Mutations in a nanobody directed at a bacterial winged helix-turn-helix domain

The target is a bacterial winged helix-turn-helix domain, a compact fold of helices flanked by a small beta sheet. The site covers strands of that sheet, adjoining loops and parts of the helices. Every structure and every statement about binding here comes from computational prediction, not from measurement.

Target sequence: MFKERREYMTELNPFKDNDPAIIQRLVFNLLNKGGKYSSADISIKLHISDPRGHIAKLRQKGVPILDEWCVSELGNRYKRYFIL

Starting nanobody sequence: QVQLVETGGGSVQAGDSLTLSCAASERLDSFRHLGWYRQVPGKEREPVAALMVKTDITNYADSVEGRFTISRDNAKNTMYLRMSSLKPEDTAVYYCAARRDDDDYPGSEYWGQGTQVTVSS

Backbone model:
């Protein structure tokens, strides 16, 4: 694949240049690259303790973060988050 | 109990347009986001389009970007998927979906029954 699917899709970026929400920017950047991530995946990758709180704030800013239910190997239900 | 009902599916020729409708039994502005998914037999259901209710910001799968448009009419409690320049690859069962604000509650996810779209070359 030659280009990231988000390479020219900066219209989804909800942040102004002076927005101090550093962690929300990291979560947005992760999801906007594509892929599906559970809250545990995001916590581990970004070293943060409350990914769902940041996801909620991104959704309030209008970011189209979708979700789907999955089942772990142990049978527990969990969500994965993604942006189209 | 929220009900979503798709209509508007059918058989068309490549290059044609078709609009799907999804009527909801509740006000659309009670949901966090609305969406359309599609499924080809033997494959997983895939998201096609999403609309964030608070802002009307839309987002599309790469395969349909520029050809499909999700929209809604709150007065009719109905969302739409306008599909143009249809290709045989768009042949699938299309499902509308809605999500509520309760992300930790599985019952906050609602689906229609599906409507078949078939595109002949």
């Amino acid at each position: 694949m030659f280009k990231e699917r988000r390479e020219y899709m900066t219209e989804l970026n909800p942040f102004k240049d002076n927005d101090p929400a550093i962690i929300q920017r990291l979560v947005f950047n992760l999801l906007n690259k594509g892929g599906k991530y559970s809250s545990a995946d995001i916590s581990i990758k970004l070293h943060i303790s409350d990914p769902r709180g940041h996801i909620a704030k991104l959704r309030q800013k209008g970011v189209p973060i979708l979700d789907e239910w999955c089942v772990s190997e142990l049978g527990n239900r969990y969500k994965r988050y993604f942006i189209l | 109990q929220v009900q979503l009902v798709e209509t508007g599916g059918g058989s068309v020729q490549a290059g044609d347009s078709l609009t799907l409708s999804c009527a909801a039994s509740e006000r659309l502005d009670s949901f966090r986001h609305l969406g359309w998914y599609r499924q080809v037999p033997g494959k997983e259901r895939e998201p096609v389009a999403a609309l964030m209710v608070k802002t009307d910001i839309t987002n599309y799968a790469d395969s349909v970007e520029g050809r499909f448009t999700i929209s809604r009419d709150n007065a009719k409690n109905t969302m739409y998927l306008r599909m143009s320049s249809l290709k045989p690859e768009d042949t699938a069962v299309y499902y509308c979906a809605a999500r509520r604000d309760d992300d930790d509650y599985p019952g906050s996810e609602y689906w229609g029954q599906g409507t078949q779209v078939t595109v002949s070359s």

Residues are numbered sequentially along each chain, not by an antibody scheme. On the target, Gly62, Pro64 and Ile65 form a loop leading into a strand that carries Leu66, Asp67 and Trp69. Arg59 lies in a nearby helix, Arg77 and Lys79 in another strand, and Leu84 at the end of the chain. The nanobody meets this surface with its framework and its three binding loops, CDR1, CDR2 and CDR3. All mutations are in the nanobody, and each variant is compared with the parent sequence, the best design up to that point.

The first variant combines Thr55Val in CDR2 with Pro106Thr in CDR3 and is predicted to bind far worse. In the parent sequence, Thr55 rests against target Gly62 and Pro106 against target Trp69, whereas the variant has no reliable placement on the target. Valine removes a hydroxyl and threonine frees a backbone that proline restrained, so either could unsettle its loop.

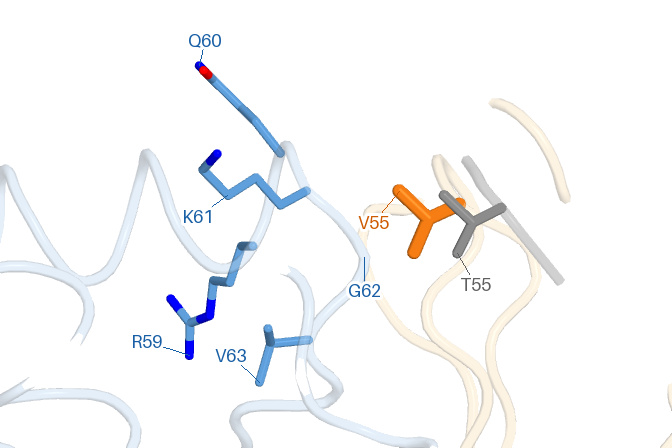
Thr55Val near target Gly62, with the variant laid onto the parent's pose, the old side chain in gray, the new one in orange and target residues in blue. Only one of the repeated predictions is pictured each time, with dashes for its possible hydrogen bonds; a bond that most other predictions lack is treated as absent in the text.

With His33Tyr in CDR1 and Asp104Ser in CDR3, the modelled interaction gets weaker. His33 lies against target Leu66, while Asp104 only grazes target Arg52, Trp69 and Lys79. The variant's position is too uncertain to show new contacts or to tell which mutation is responsible.

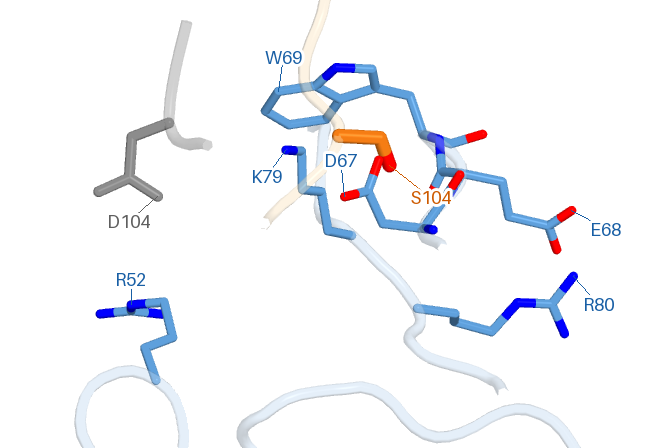
Asp104Ser near target Arg52, Trp69 and Lys79, with the variant laid onto the parent's pose.

Pairing His33Tyr with Met52Phe in CDR2 gives a better predicted binder. Tyr33 keeps the contact with target Leu66 and adds a hydrogen bond to the backbone of target Asp67. Where Met52 touched target Arg59, Val63 and Pro64, Phe52 covers Pro64, Ile65 and Leu66, a nonpolar stretch that plausibly suits a flat ring. The nanobody's Thr55 and Ile57 lose touch with target Gly62. Both mutations enter the parent sequence, sharing the credit.

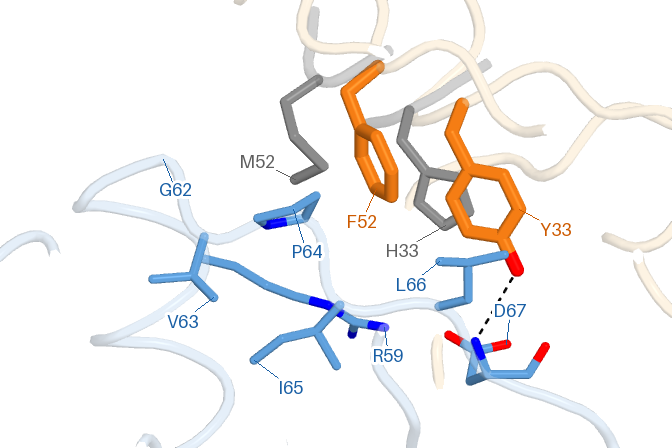
Met52Phe and His33Tyr beside target Pro64, Ile65, Leu66 and Asp67.

Ile57Asn and Asn59Tyr, both in CDR2, make the modelled interaction much weaker. In the parent sequence, Ile57 leans on target Pro64, and Asn59 touches target Leu84 and hydrogen bonds to its backbone. No dependable pose emerges for the variant. A polar amide may be a poor partner for proline, or the tyrosine ring may not fit beside the chain end.

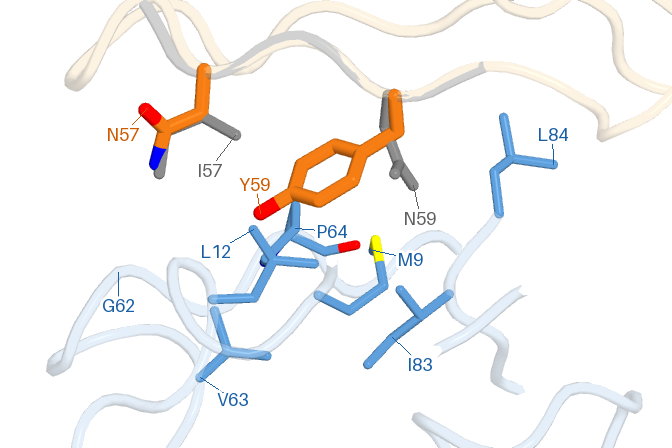
Asn59Tyr and Ile57Asn near target Pro64 and Leu84, with the variant laid onto the parent's pose.

The single mutation Phe52Leu yields a far poorer predicted binder. The phenyl ring spanned target Pro64, Ile65 and Leu66, and with leucine the nanobody cannot be placed with confidence. Since leucine is also hydrophobic, the result suggests that the ring's size and flat shape matter too.

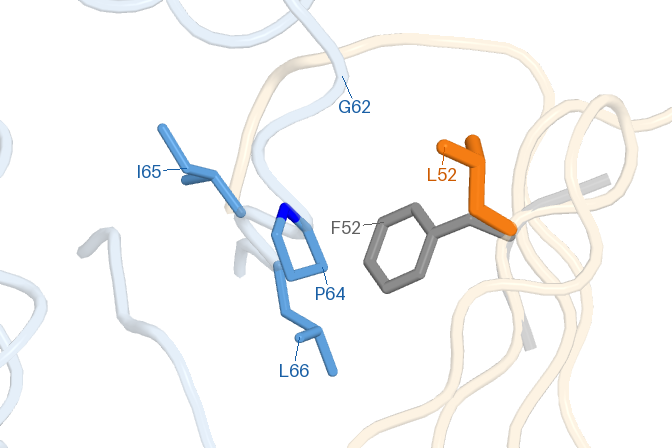
Phe52Leu near target Pro64, Ile65 and Leu66, with the variant laid onto the parent's pose.

A variant carrying Phe52Met and Asn59Ile is predicted to bind much worse. Its pose is unresolved, but flexible methionine replaces the ring over target Pro64 to Leu66, and isoleucine has no polar side chain to offer the backbone of target Leu84. Either change could account for the decline.

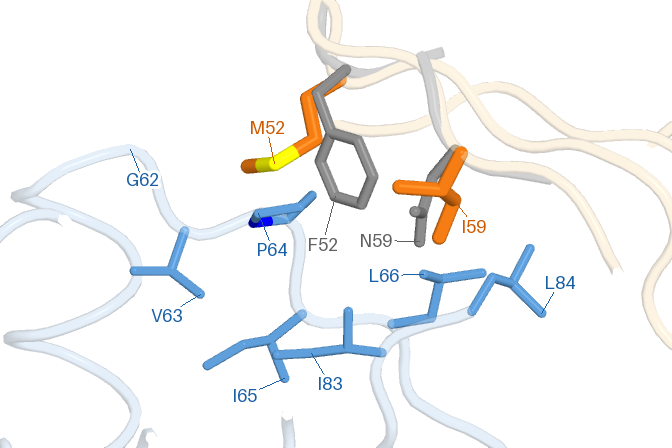
Asn59Ile and Phe52Met near target Pro64, Leu66 and Leu84, with the variant laid onto the parent's pose.

When Arg32Leu in CDR1 accompanies Arg100Ser in CDR3, the modelled interaction gets stronger. Arg32 formed a salt bridge with target Asp67 but sat close to the like charges of target Arg59 and Lys79. Leu32 keeps the contact with target Arg59 without that repulsion. Position 100 has no steady contact before or after, although serine removes another positive charge.

Other contacts shift as well. The nanobody's Ile57, Arg99 and Tyr105 gain contacts with target Gly62, Asp67 and Trp69, respectively. Its Asp103 and Asp104 lose salt bridges to target Arg59 and Arg52, and Asp103 loses a backbone hydrogen bond to target Lys79. Less repulsion may outweigh these losses, though neither mutation is tested alone. Both are carried forward.

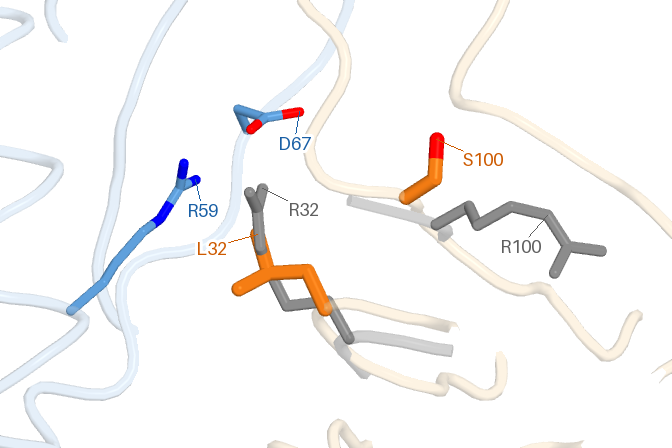
Arg32Leu and Arg100Ser, shown with target Arg59 and Asp67.

The combination of Leu32Glu and, in CDR3, Tyr105Leu is a poorer predicted binder. Glutamate might seem a natural partner for target Arg59, yet it only brushes the residue that Leu32 lay against. Tyr105 rested on target Trp69 and Arg77, whereas Leu105 makes no lasting contact, and the nanobody's Ile57 leaves target Pro64. The combined loss of packing is a likely cause.

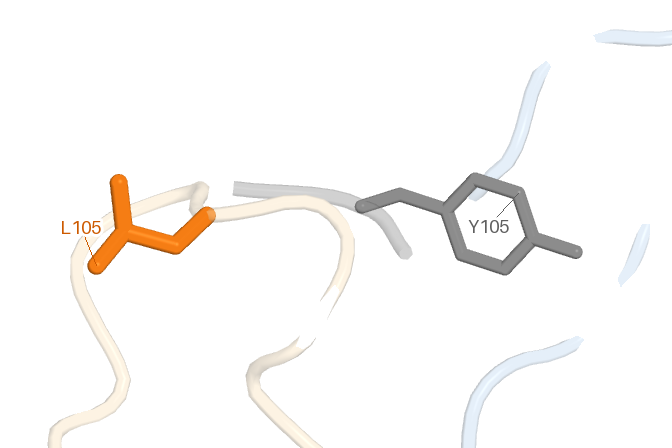
Tyr105Leu, with the parent laid onto the variant's pose and no target residue close enough to be drawn.

Phe52Asn, on its own, is predicted to bind far worse. A small polar amide replaces the ring that covered target Pro64, Ile65 and Leu66, and no trustworthy pose remains. Asparagine probably covers too little of this patch and is costly to bury against it.

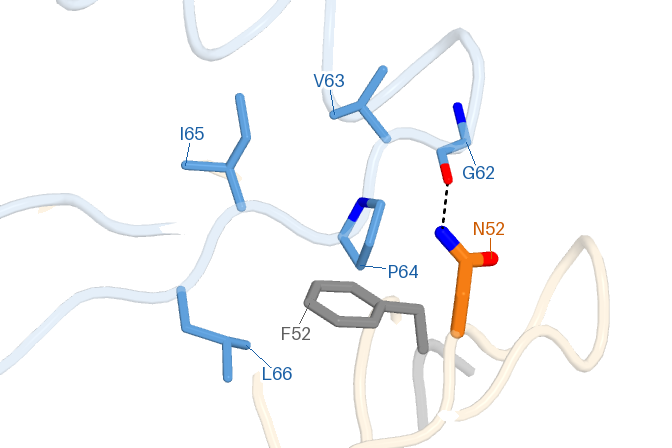
Phe52Asn near target Pro64, Ile65 and Leu66.

The modelled interaction gets much weaker with Phe52Ser and Tyr105Trp. The parent sequence sets Phe52 on target Pro64 to Leu66 and Tyr105 on target Trp69 and Arg77, while the variant's placement is uncertain. Given the other replacements of Phe52, serine could explain the result by itself, so little can be inferred about Trp105.

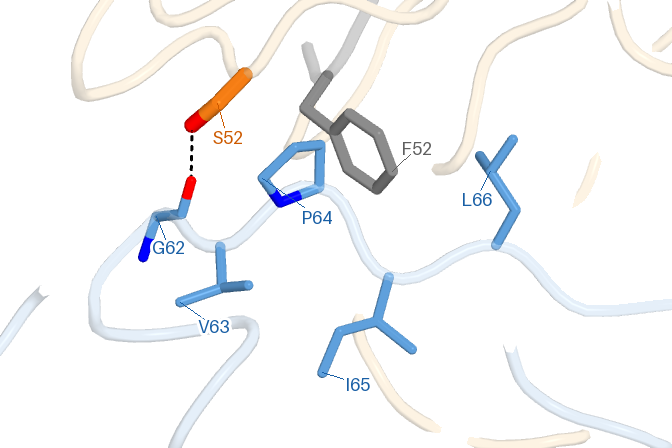
Phe52Ser near target Pro64, Ile65 and Leu66.

Tyr33Leu together with Ala50Val in CDR2 produces a much poorer predicted binder. Tyr33 and Ala50 both touch target Leu66, and Tyr33 also hydrogen bonds to the backbone of target Asp67. The variant finds no convincing pose. Leucine cannot make that side-chain bond, and valine may crowd a space where alanine fits.

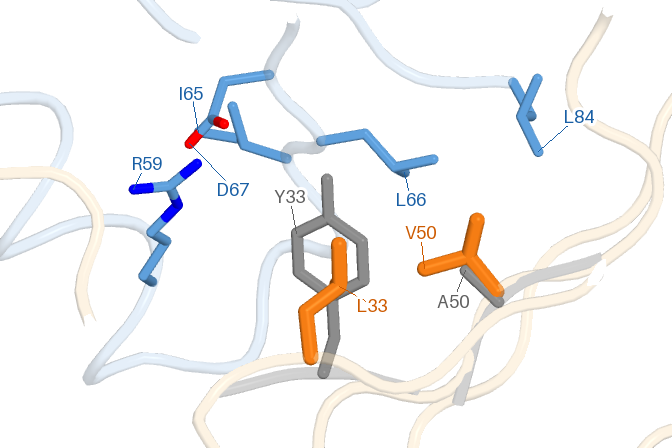
Tyr33Leu and Ala50Val near target Leu66 and Asp67, with the variant laid onto the parent's pose.

Tyr33His and Phe52Met restore two starting residues, and the variant is predicted to bind far worse. It gives up the tyrosine hydroxyl and the phenyl ring that together engaged target Pro64 through Asp67, and its pose is unreliable. The aromatic pair evidently remains important with Leu32 and Ser100 in place.

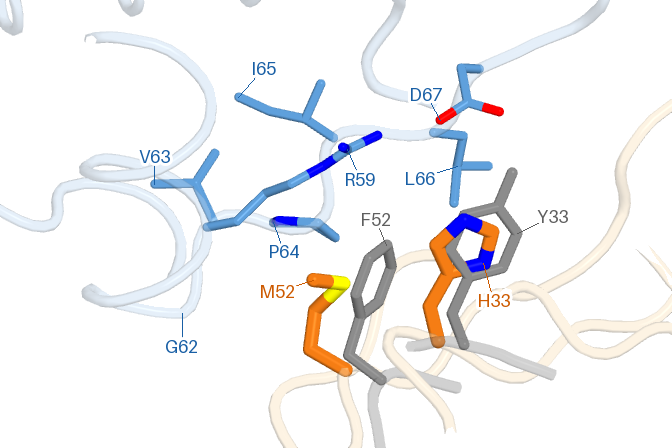
Phe52Met and Tyr33His near target Pro64, Ile65, Leu66 and Asp67.

Leu28Phe in CDR1, combined with Asp104Ser, gives a better predicted binder. Neither leucine nor phenylalanine at position 28 has a steady target contact, and Ser104 lacks even the faint contact of Asp104 with target Trp69. The contacts do not explain the gain, which might arise from loop conformation. Both mutations join the parent sequence. Asp104Ser also appeared in an earlier, poorer variant, so its effect cannot be read apart from the surrounding sequence.

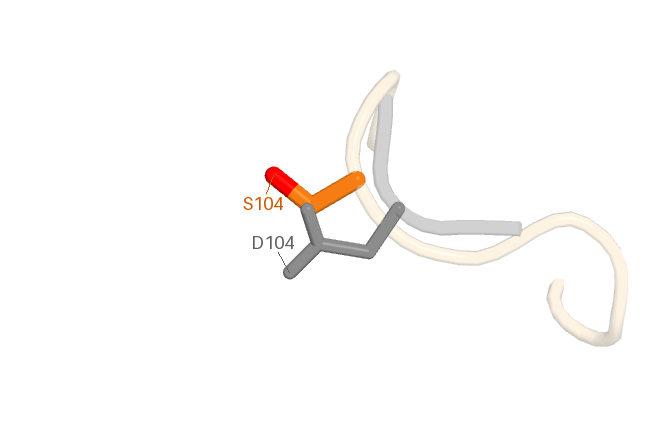
Asp104Ser, with no target residue close enough to be drawn.

With Asn59Arg alone, the nanobody is predicted to bind better. Like the asparagine, its new arginine touches target Pro64 and Leu84 and hydrogen bonds to the Leu84 backbone. The asparagine's hydrogen bond to target Tyr8 disappears, as does the contact of nanobody Ile57 with target Gly62. No added contact explains the gain, although a long, flexible side chain may reach the same partners with better geometry. The mutation is retained.

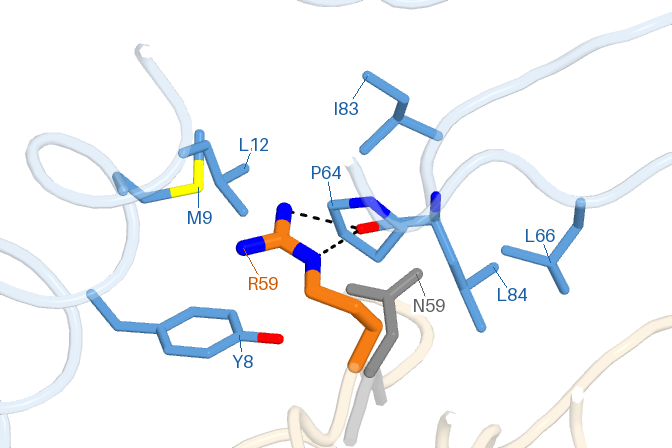
Asn59Arg beside target Tyr8, Pro64 and Leu84.

A variant with Tyr33Leu and Ile57Leu is a far poorer predicted binder. In the parent sequence, Tyr33 engages target Leu66 and the Asp67 backbone, and Ile57 touches target Pro64. The variant has no well-defined pose. Tyr33Leu is common to two large declines and is the likelier cause, though it is never isolated.

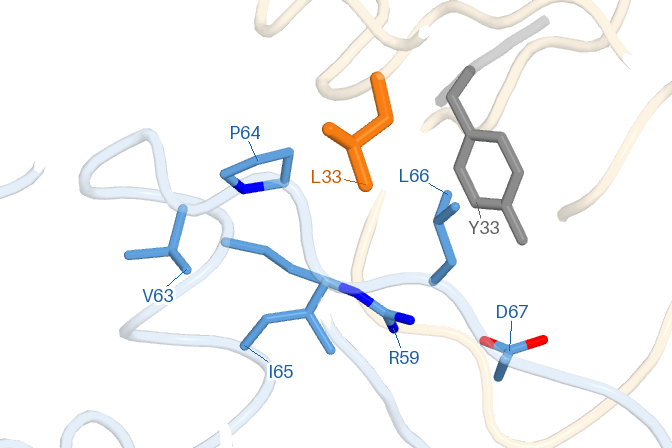
Tyr33Leu near target Leu66 and Asp67.

Ile57Val and Arg59His make the modelled interaction weaker. The shorter Val57 touches target Gly62 instead of Pro64. His59 preserves the arginine's contacts with target Pro64 and Leu84, including the backbone hydrogen bond, and adds target Leu12, while framework Pro47 gains target Leu66. The new contacts bring no net benefit, perhaps because Pro64 is less well covered or the positive charge is diminished.

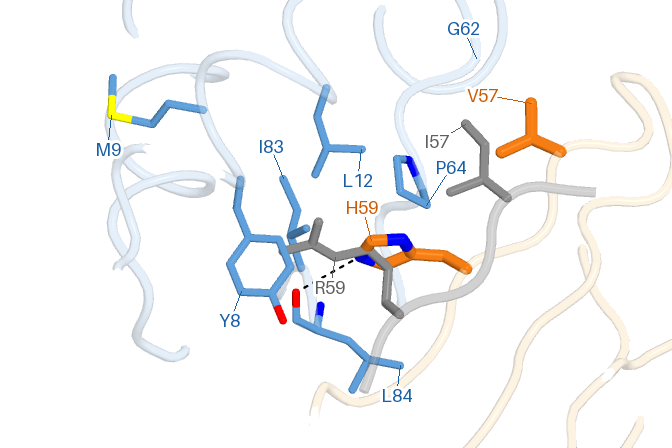
Arg59His and Ile57Val near target Leu12, Gly62, Pro64 and Leu84.

The variant with Phe52Trp is predicted to bind much worse. Phenylalanine covered target Pro64, Ile65 and Leu66, but tryptophan lies against target Arg59, Gly62 and Pro64. The nanobody's Ser108 also loses its hydrogen bond to target Trp69. The larger ring apparently cannot occupy the same place, so aromatic character alone is not enough.

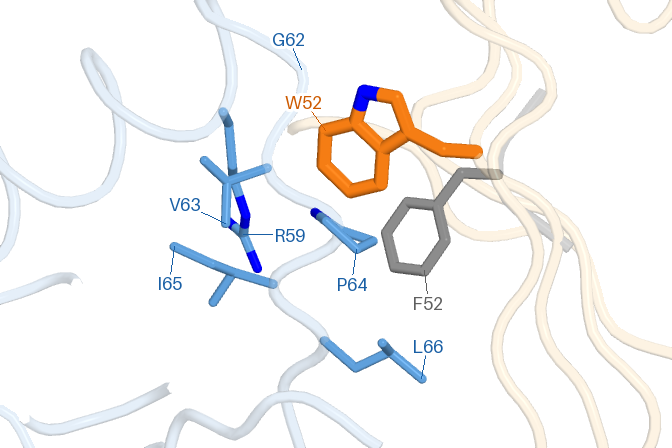
Phe52Trp among target Arg59, Gly62, Pro64, Ile65 and Leu66.

Ile57Phe and, in CDR3, Glu109His leave the modelled interaction about the same. Phe57 rests on target Pro64 as isoleucine did. Glu109 lay against target Trp69, whereas His109 touches target Asp67 and hydrogen bonds to its backbone. The nanobody's Asp103 also comes near the like charge of Asp67, which may offset that bond. The parent sequence stays unchanged.

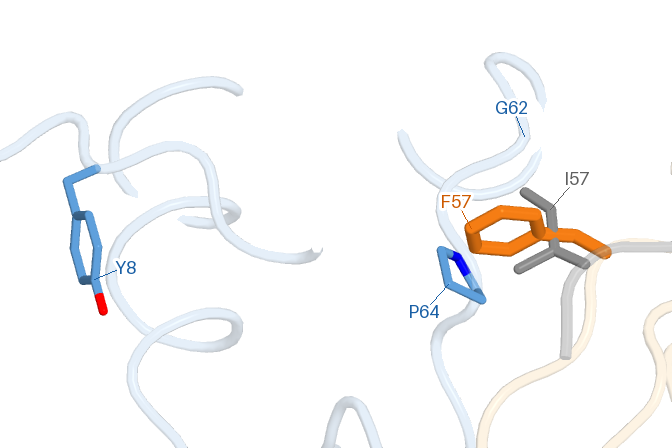
Ile57Phe near target Tyr8, Gly62 and Pro64.

Tyr105Phe is predicted to bind about as well as the parent sequence. Tyr105 lies against target Trp69 and Arg77 and hydrogen bonds to Arg77, while Phe105 only skims both. The hydroxyl and the closer contact therefore seem to contribute little. The mutation is not adopted.

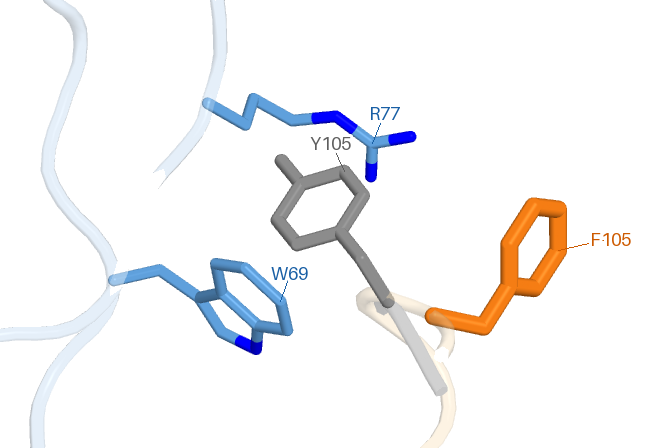
Tyr105Phe beside target Trp69 and Arg77.

The best design carries Leu28Phe, Arg32Leu, His33Tyr, Met52Phe, Asn59Arg, Arg100Ser and Asp104Ser. It is a far better predicted binder than the starting nanobody, and its interface is modelled with confidence.

Final nanobody sequence: QVQLVETGGGSVQAGDSLTLSCAASERFDSFLYLGWYRQVPGKEREPVAALFVKTDITRYADSVEGRFTISRDNAKNTMYLRMSSLKPEDTAVYYCAARSDDDSYPGSEYWGQGTQVTVSS

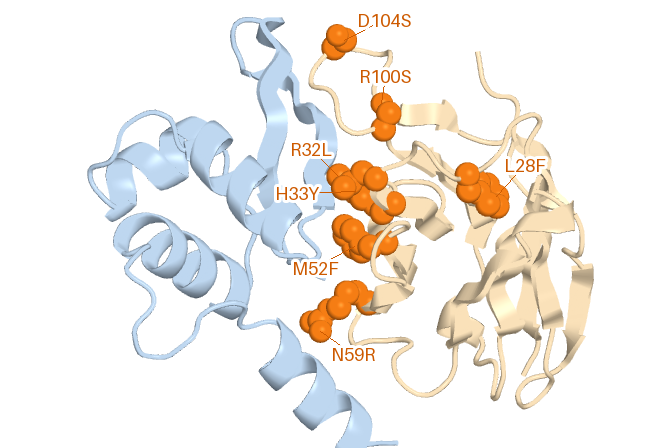
The final complex, with the target in pale blue, the nanobody in pale orange and the side chains that differ from the start as orange spheres.

The predictions favor a binder that covers the target's nonpolar stretch from Pro64 to Leu66 and hydrogen bonds to the backbone nearby. The clearest preference is phenylalanine at nanobody position 52, where leucine, asparagine and tryptophan each bring a large predicted loss. Tyrosine is favored at position 33, touching target Leu66 and reaching the Asp67 backbone, although its evidence comes from paired mutations. Arginine is favored at nanobody position 59, against target Pro64 and Leu84. Beside these, small Ala50 meets target Leu66, and position 57 accommodates a sizeable hydrophobic side chain, isoleucine or phenylalanine, on target Pro64.

Around this core, the favored design places neutral Leu32 against target Arg59 and forms salt bridges from its Arg99, Asp103 and framework Glu65 to target Asp67, Lys79 and Arg5, respectively. These bridges are not tested directly. Tyrosine and phenylalanine serve about equally at position 105, near target Trp69 and Arg77. The predictions argue against changing the ring at position 52 and, less firmly, against losing Tyr33, putting a short or polar side chain at position 57, or placing a charge at position 32.